A nanobody against a bacterial cytotoxin

The nanobody covers a patch of this bacterial cytotoxin made of β-strands, part of a helix and nearby loops. Hydrophobic side chains share this surface with lysines, arginines and glutamates.

Target sequence: MHIPDNLTKKLKNKKKLSAPIKEKFLWCLDLLTKNPQHPSLRNKTIKGTMNTWEFSINKNYRCIYRKEKEEIYILAIVKHEDAF

Starting nanobody: EVQLVESGGGLVQPGGSLRLSCAASGFTFSSYYMSWVRQAPGKGLEWIGRIDDEGDTAYNPSLKSLVTISRDNSKNTLYLQMNSLRAEDTATYYCAKDRKILFVDYRGPGLIDYWGQGTTVTVSS

Modelled complex:
């Protein structure tokens, strides 16, 4: 699996992501390319889609990505919504 | 509970302008990205654009010149300004609350959490 070369540049100035979260995200991406079945990722398809996936960065954050053949396209990093 | 109520739709002549409003409640409006989407009769959903919590926008390239998205956080209201309207702009227009986005590199509706009921715009002579 391939990760976009410009991803690090896109993350560099993102003020809503702390440096530890950016580091954990990149670590998870590396793990995804090597072992997508690793239990810590909780890597799964998004229900109702064919090629859109999500994995856990940590307890609070998820990455949404598209998988096409051997390519990974990072769509978003989202936070779990707070309970009311 | 999350509620999104669109208004401002109606009949407008080709070349005209219209501003749609979306009243939001049940969540912290100012901290979420918001989207507009539309659905023409018998067609699929078309994402119009998204506005982030700081007021910065991203648009569907095919619609960029025709639309402007803005927000008023003091009124919990999202706006869609449409200009130079054409018959093909006839559709139901939906206000949408996105998931809590921290980073996005995607132009499209795949991040939408809740939808309004929609408001109908008809562009006809």
């Amino acid at each position: 699996m391939h990760i976009p070369d410009n991803l690090t540049k896109k993350l560099k100035n993102k003020k809503k992501l702390s440096a530890p979260i950016k580091e954990k995200f990149l670590w998870c991406l590396d793990l995804l390319t090597k072992n997508p079945q690793h239990p810590s990722l909780r890597n799964k398809t998004i229900k109702g889609t064919m090629n859109t996936w999500e994995f856990s960065i940590n307890k609070n954050y998820r990455c949404i990505y598209r998988k096409e053949k051997e390519e990974i396209y990072i769509l978003a990093i989202v936070k779990h919504e707070d309970a009311f | 509970e999350v509620q999104l109520v669109e208004s401002g739709g109606g009949l407008v002549q080709p070349g005209g302008s219209l501003r749609l409003s979306c009243a939001a409640s049940g969540f912290t409006f100012s901290s979420y990205y918001m989207s507009w989407v539309r659905q023409a009769p018998g067609k699929g959903l078309e994402w119009i654009g998204r506005i982030d919590d700081e007021g910065d926008t991203a648009y569907n390239p095919s619609l960029k010149s025709l639309v402007t998205i803005s927000r008023d956080n003091s009124k919990n209201t999202l706006y869609l300004q449409m200009n130079s309207l054409r018959a093909e702009d006839t559709a139901t227009y939906y206000c949408a609350k996105d998931r809590k986005i921290l980073f996005v590199d995607y132009r499209g509706p795949g991040l939408i959490d809740y939808w309004g009921q929609g408001t109908t715009v008809t562009v006809s002579s």

Every structure and binding outcome here comes from computation rather than experiment. Residues are numbered sequentially along each chain, not by an antibody scheme.

Most of the starting contacts come from CDR3, the nanobody's third binding loop, whose backbone hydrogen-bonds to that of target Leu75, Ile77 and Lys79. All replacements are in the nanobody, and lie in CDR3 unless stated otherwise.

1. D105E makes predicted binding much weaker than in the starting design. Binder Asp105 forms a salt bridge with target Lys10 and a backbone hydrogen bond with target Leu75. Glutamate keeps the charge but adds a carbon, which may spoil the spacing, although the variant cannot be placed reliably enough to tell. Aspartate stays.

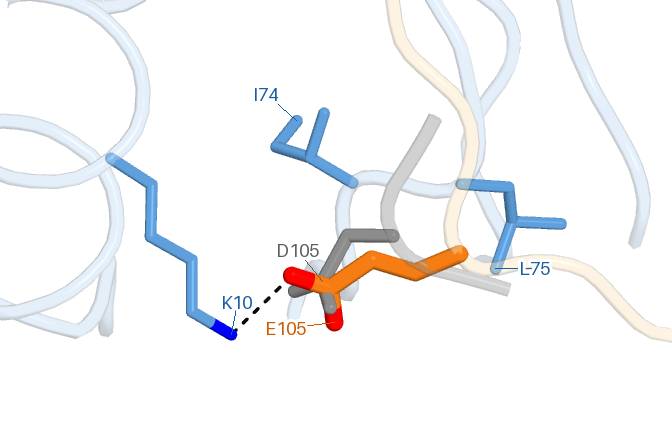
D105E beside target Lys10, Ile74 and Leu75, with the old side chain gray, the new one orange and target residues blue. Each close-up shows one of several predicted models, with close polar atoms joined by dashes; some don't hold up in repeat predictions, and the text doesn't count them.

2. L102V, when placed in the starting design, favorably shifts predicted binding. Leucine rests against target Lys16, Leu17, Tyr61 and Lys79. Valine gives up the two lysines and packs against target Ile77, keeping the backbone hydrogen bond to it. A compact, β-branched residue probably suits this strand-like pairing. This becomes the best design so far.

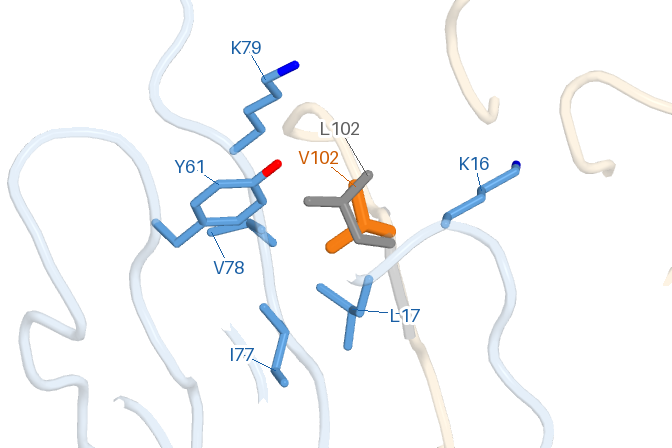
L102V among target Leu17, Tyr61, Ile77 and Lys79.

3. The computed outcome of V102W is a greatly destabilized complex. Valine's fit against target Leu17, Tyr61 and Ile77 gives way to no dependable binding mode, plausibly because tryptophan's double ring needs too much room. Valine is kept.

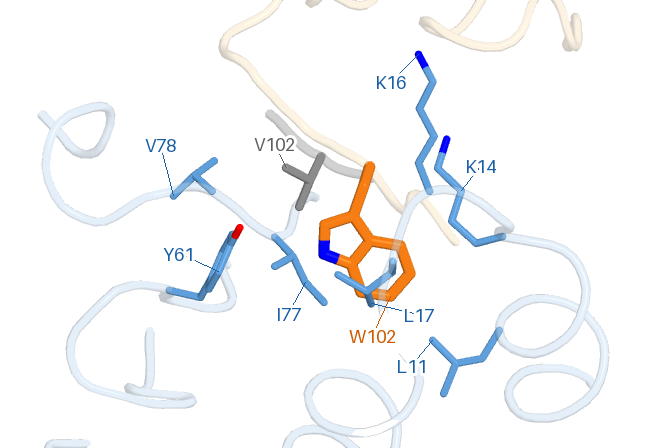
V102W near target Leu17, Tyr61 and Ile77.

4. Y32T/D113N is a predicted loss for binding. In CDR1, Tyr32 packs against target Glu81 and hydrogen-bonds to it, whereas the shorter threonine makes no lasting contact. Binder Asn113 removes a negative charge near that glutamate but finds no partner, and binder Phe103 loses touch with target Ala76. This pair alone cannot apportion the loss, and it is set aside.

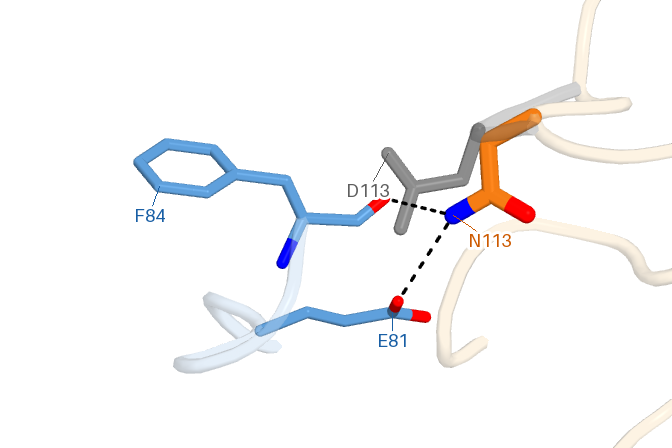
D113N with target Glu81 and Phe84.

5. D105E, now alongside binder Val102, makes modelled binding weaker. Glutamate retains the salt bridge to target Lys10 and the backbone bond to target Leu75, and also reaches target Ile74. Its neighbors gain contacts too, so the contacts do not explain the decline. Aspartate, preferred in both backgrounds, remains.

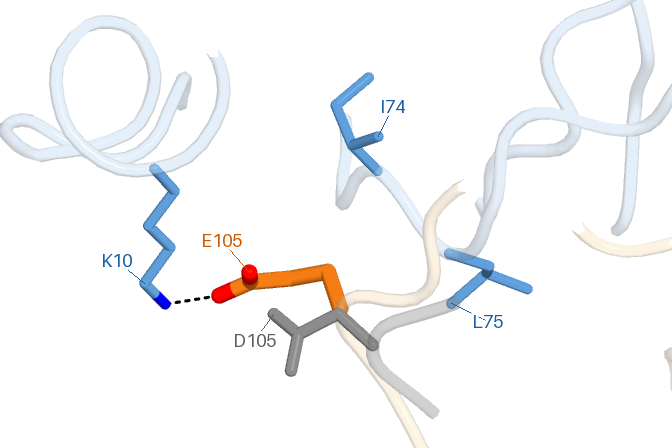
D105E with target Lys10, Ile74 and Leu75.

6. Y106D, placed in the best design so far, shifts predicted binding very unfavorably. Tyrosine lies against target Leu75, while the aspartate variant has no trustworthy placement. A small, charged group is probably a poor cover for a hydrophobic leucine. Tyrosine stays.

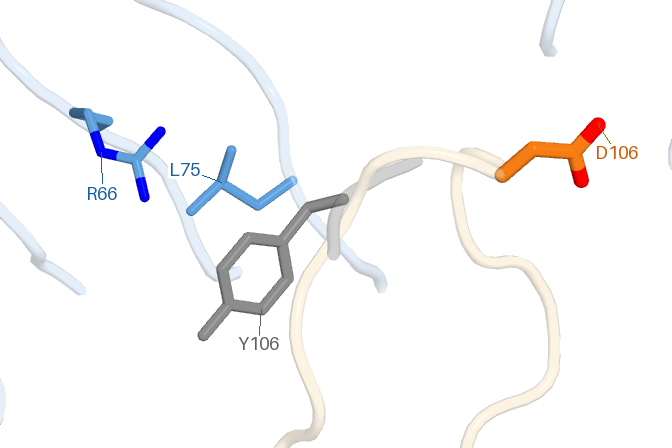
Y106D laid onto the earlier design's pose, beside target Arg66 and Leu75.

7. The computed outcome of F103Y is a complex of about the same stability. Both rings touch target Lys14, Ala76 and Ile77. Tyrosine trades target Lys10 for Leu11, and binder Asp105 also stops packing against that lysine. The site seems to tolerate a hydroxyl without profiting from it, so phenylalanine is retained.

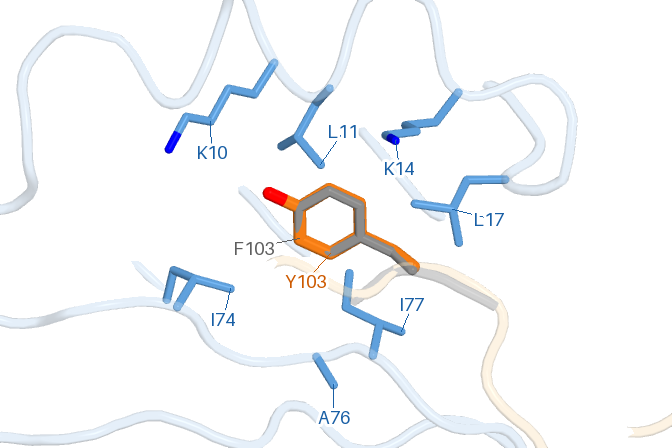
F103Y among target Lys10, Leu11, Lys14 and Ile77.

8. F103L is a large predicted loss for binding. Phenylalanine spans the target's Lys10 and Lys14 and its strand residues Ala76 and Ile77; with leucine, the complex becomes uncertain. Since tyrosine is tolerated, the site probably needs a broad aromatic ring, beyond simple hydrophobicity. Leucine is not adopted.

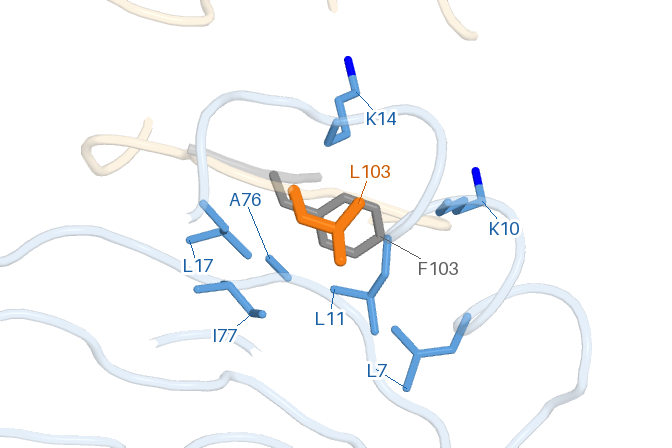
F103L near target Lys10, Lys14, Ala76 and Ile77.

9. V102L/Y106F makes expected binding much weaker, leaving no reliable contacts to inspect. The pair restores the less favored leucine and removes the hydroxyl from the ring that covers target Leu75. This variant differs from the starting design only by Y106F, suggesting that the hydroxyl matters, at least with binder Leu102, though the contacts do not show why. Neither replacement is kept.

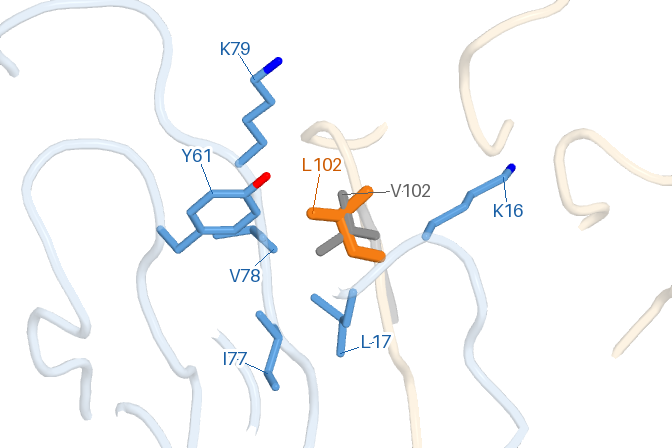
V102L beside target Lys16, Leu17, Tyr61 and Ile77.

10. R99H/K100S, introduced into the best design so far, shifts modelled binding sharply for the worse. Binder Arg99 forms a salt bridge with target Glu54 and leans on target Val78, while binder Lys100 runs along target Lys79. The shorter replacements may reach none of these, but the variant has no convincing pose and their effects cannot be separated. Both are dropped.

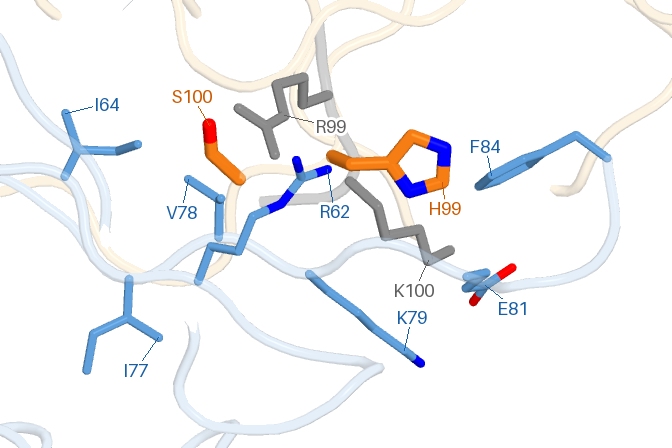
R99H/K100S near target Arg62, Val78 and Lys79.

11. The predicted outcome of V104A is a destabilized complex. Valine packs against target Ala76, whereas alanine only grazes target Leu75 and Ala76. Removing two methyl groups probably leaves this hydrophobic spot underfilled, and valine stays.

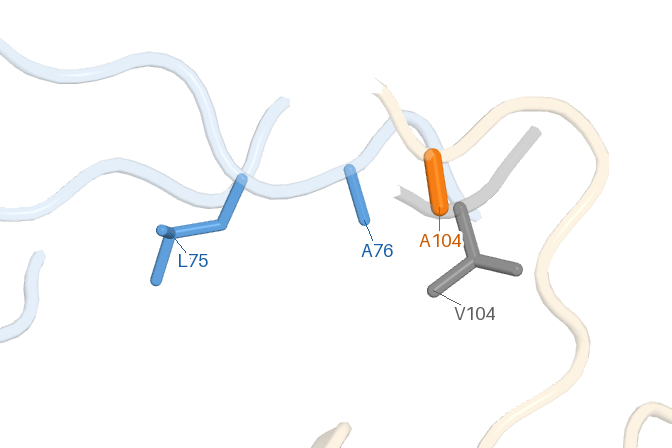
V104A opposite target Leu75 and Ala76.

12. R99E is a major loss for computed binding, and the variant cannot be positioned with confidence. Arginine sits near the like-charged target Arg62, so reversing its charge might look attractive. However, it also pairs with target Glu54, which glutamate would repel. That pairing, with the packing against target Val78, appears to matter more. Arginine is kept.

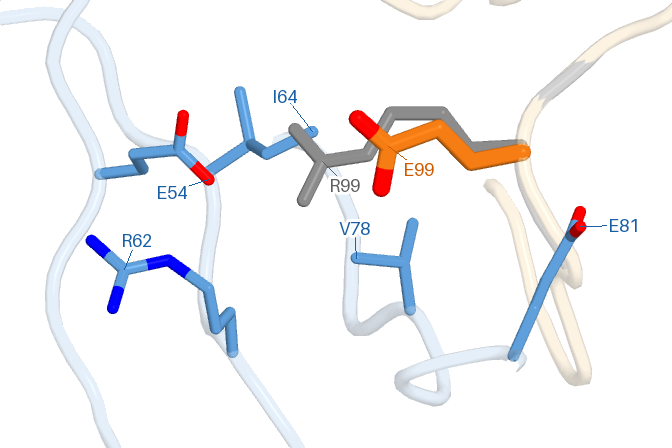
R99E laid onto the earlier design's pose, with target Glu54, Arg62 and Val78.

13. D113N alone makes predicted binding stronger. Aspartate holds a negative charge near target Glu81; the similarly sized, neutral asparagine hydrogen-bonds to it, apparently turning repulsion into attraction. The backbone of binder Lys100 also bonds to that glutamate, and binder Phe27 meets target Phe84. This becomes the best design so far, and points to Y32T as the harmful replacement in variant 4.

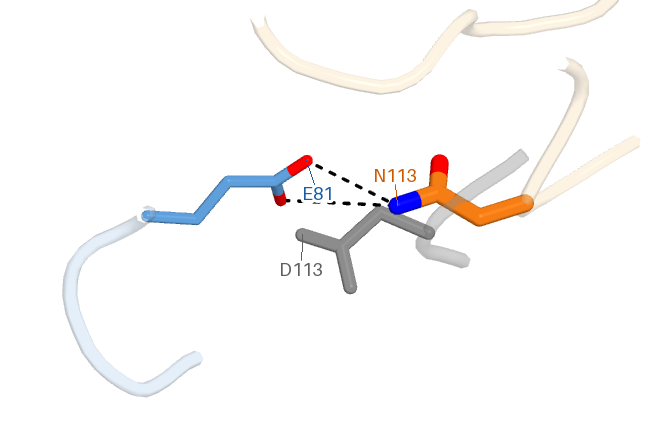
D113N beside target Glu81.

14. R99V/F103H, when placed in the best design so far, shifts expected binding very unfavorably. Valine cannot reproduce arginine's salt bridge to target Glu54, and histidine is smaller and more polar than the ring lying against target Lys10, Leu11, Lys14 and Ile77. Either could explain why no credible complex emerges. Neither is carried forward.

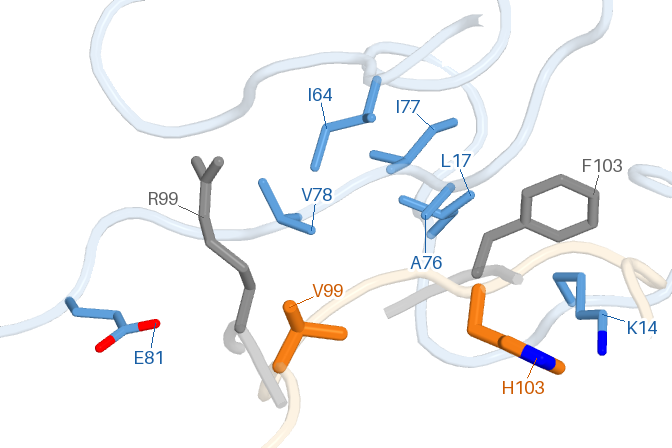
R99V/F103H laid onto the earlier design's pose, near target Lys14, Ile64, Ile77 and Val78.

15. The computed outcome of G26F/G110L is a stabilized complex. Binder Gly110 has no persistent contact, whereas leucine reaches target Thr52, plausibly extending the packed surface. In CDR1, position 26 only brushes target Phe84 before and after, while Tyr33 gains a hydrogen bond to target Lys16. Neither replacement is tested alone, so the credit stays with the pair, and both enter the best design so far.

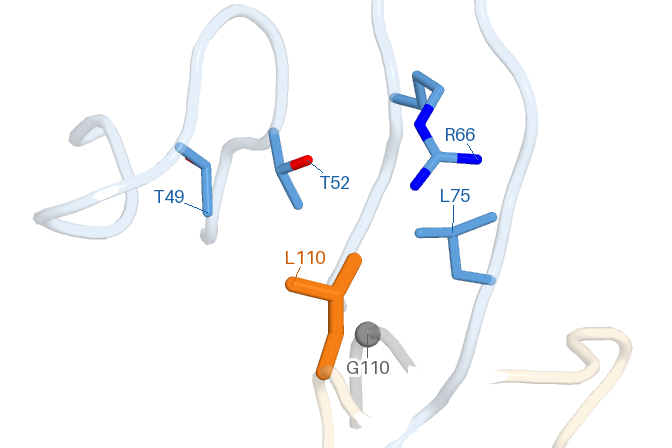
G110L among target Thr49, Thr52, Arg66 and Leu75.

16. V104A/N113D is a loss for predicted binding. Alanine loosens the packing against target Ala76, aspartate forfeits the hydrogen bond to target Glu81, and binder Tyr33 loses its bond to target Lys16. Variants 11 and 13 suggest that both replacements contribute, and both are discarded.

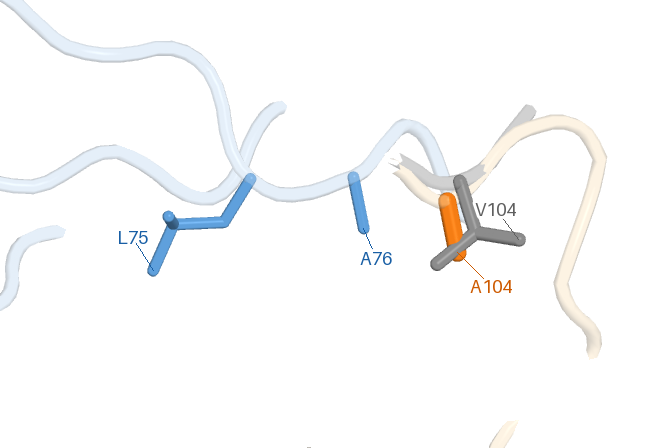
V104A beside target Leu75 and Ala76.

17. Y32W/R99I makes modelled binding far weaker, with no well-defined complex. Tryptophan enlarges the CDR1 ring that rests on target Glu81, and isoleucine removes the charge that pairs with target Glu54. The result matches the other variants lacking binder Arg99, although tryptophan may share the blame. The best design so far is unchanged.

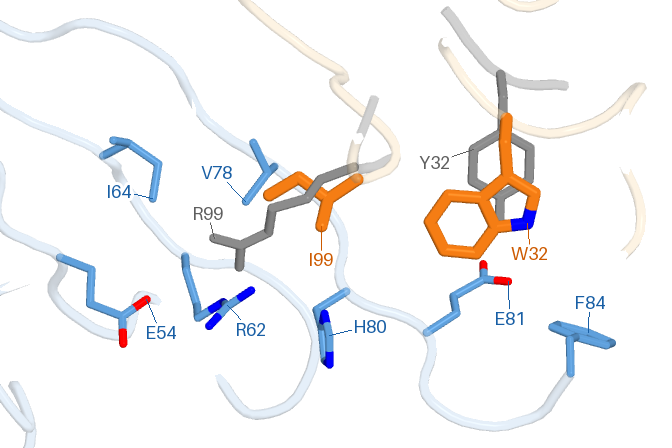
Y32W/R99I with target Glu54, Val78, Glu81 and Phe84.

The best design overall is variant 15, which carries G26F/L102V/G110L/D113N and is predicted to bind far better than the starting nanobody.

Final sequence: EVQLVESGGGLVQPGGSLRLSCAASFFTFSSYYMSWVRQAPGKGLEWIGRIDDEGDTAYNPSLKSLVTISRDNSKNTLYLQMNSLRAEDTATYYCAKDRKIVFVDYRGPLLINYWGQGTTVTVSS

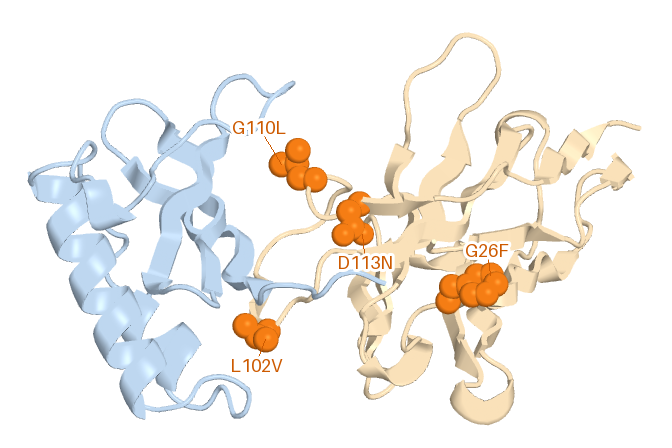
The whole final complex, with the target pale blue, the binder pale orange and side chains that differ from the start as orange spheres.

The predictions favor a binder whose CDR3 pairs its backbone with target Leu75, Ile77 and Lys79 and presents closely fitted side chains. That means compact valine at 102, phenylalanine or tyrosine at 103, valine over alanine at 104, and tyrosine at 106. Leucine at 110, against target Thr52, is favored together with phenylalanine at 26.

Around this core, they favor matched polar groups: arginine at 99 for target Glu54, aspartate at 105 for target Lys10, and tyrosine at 32 with neutral asparagine at 113 for target Glu81. They argue against bulk at 102, loss of the aromatic ring at 103, and negative charge at 99, 106 or 113. Even a conservative replacement such as glutamate at 105 can lower predicted binding while adding contacts.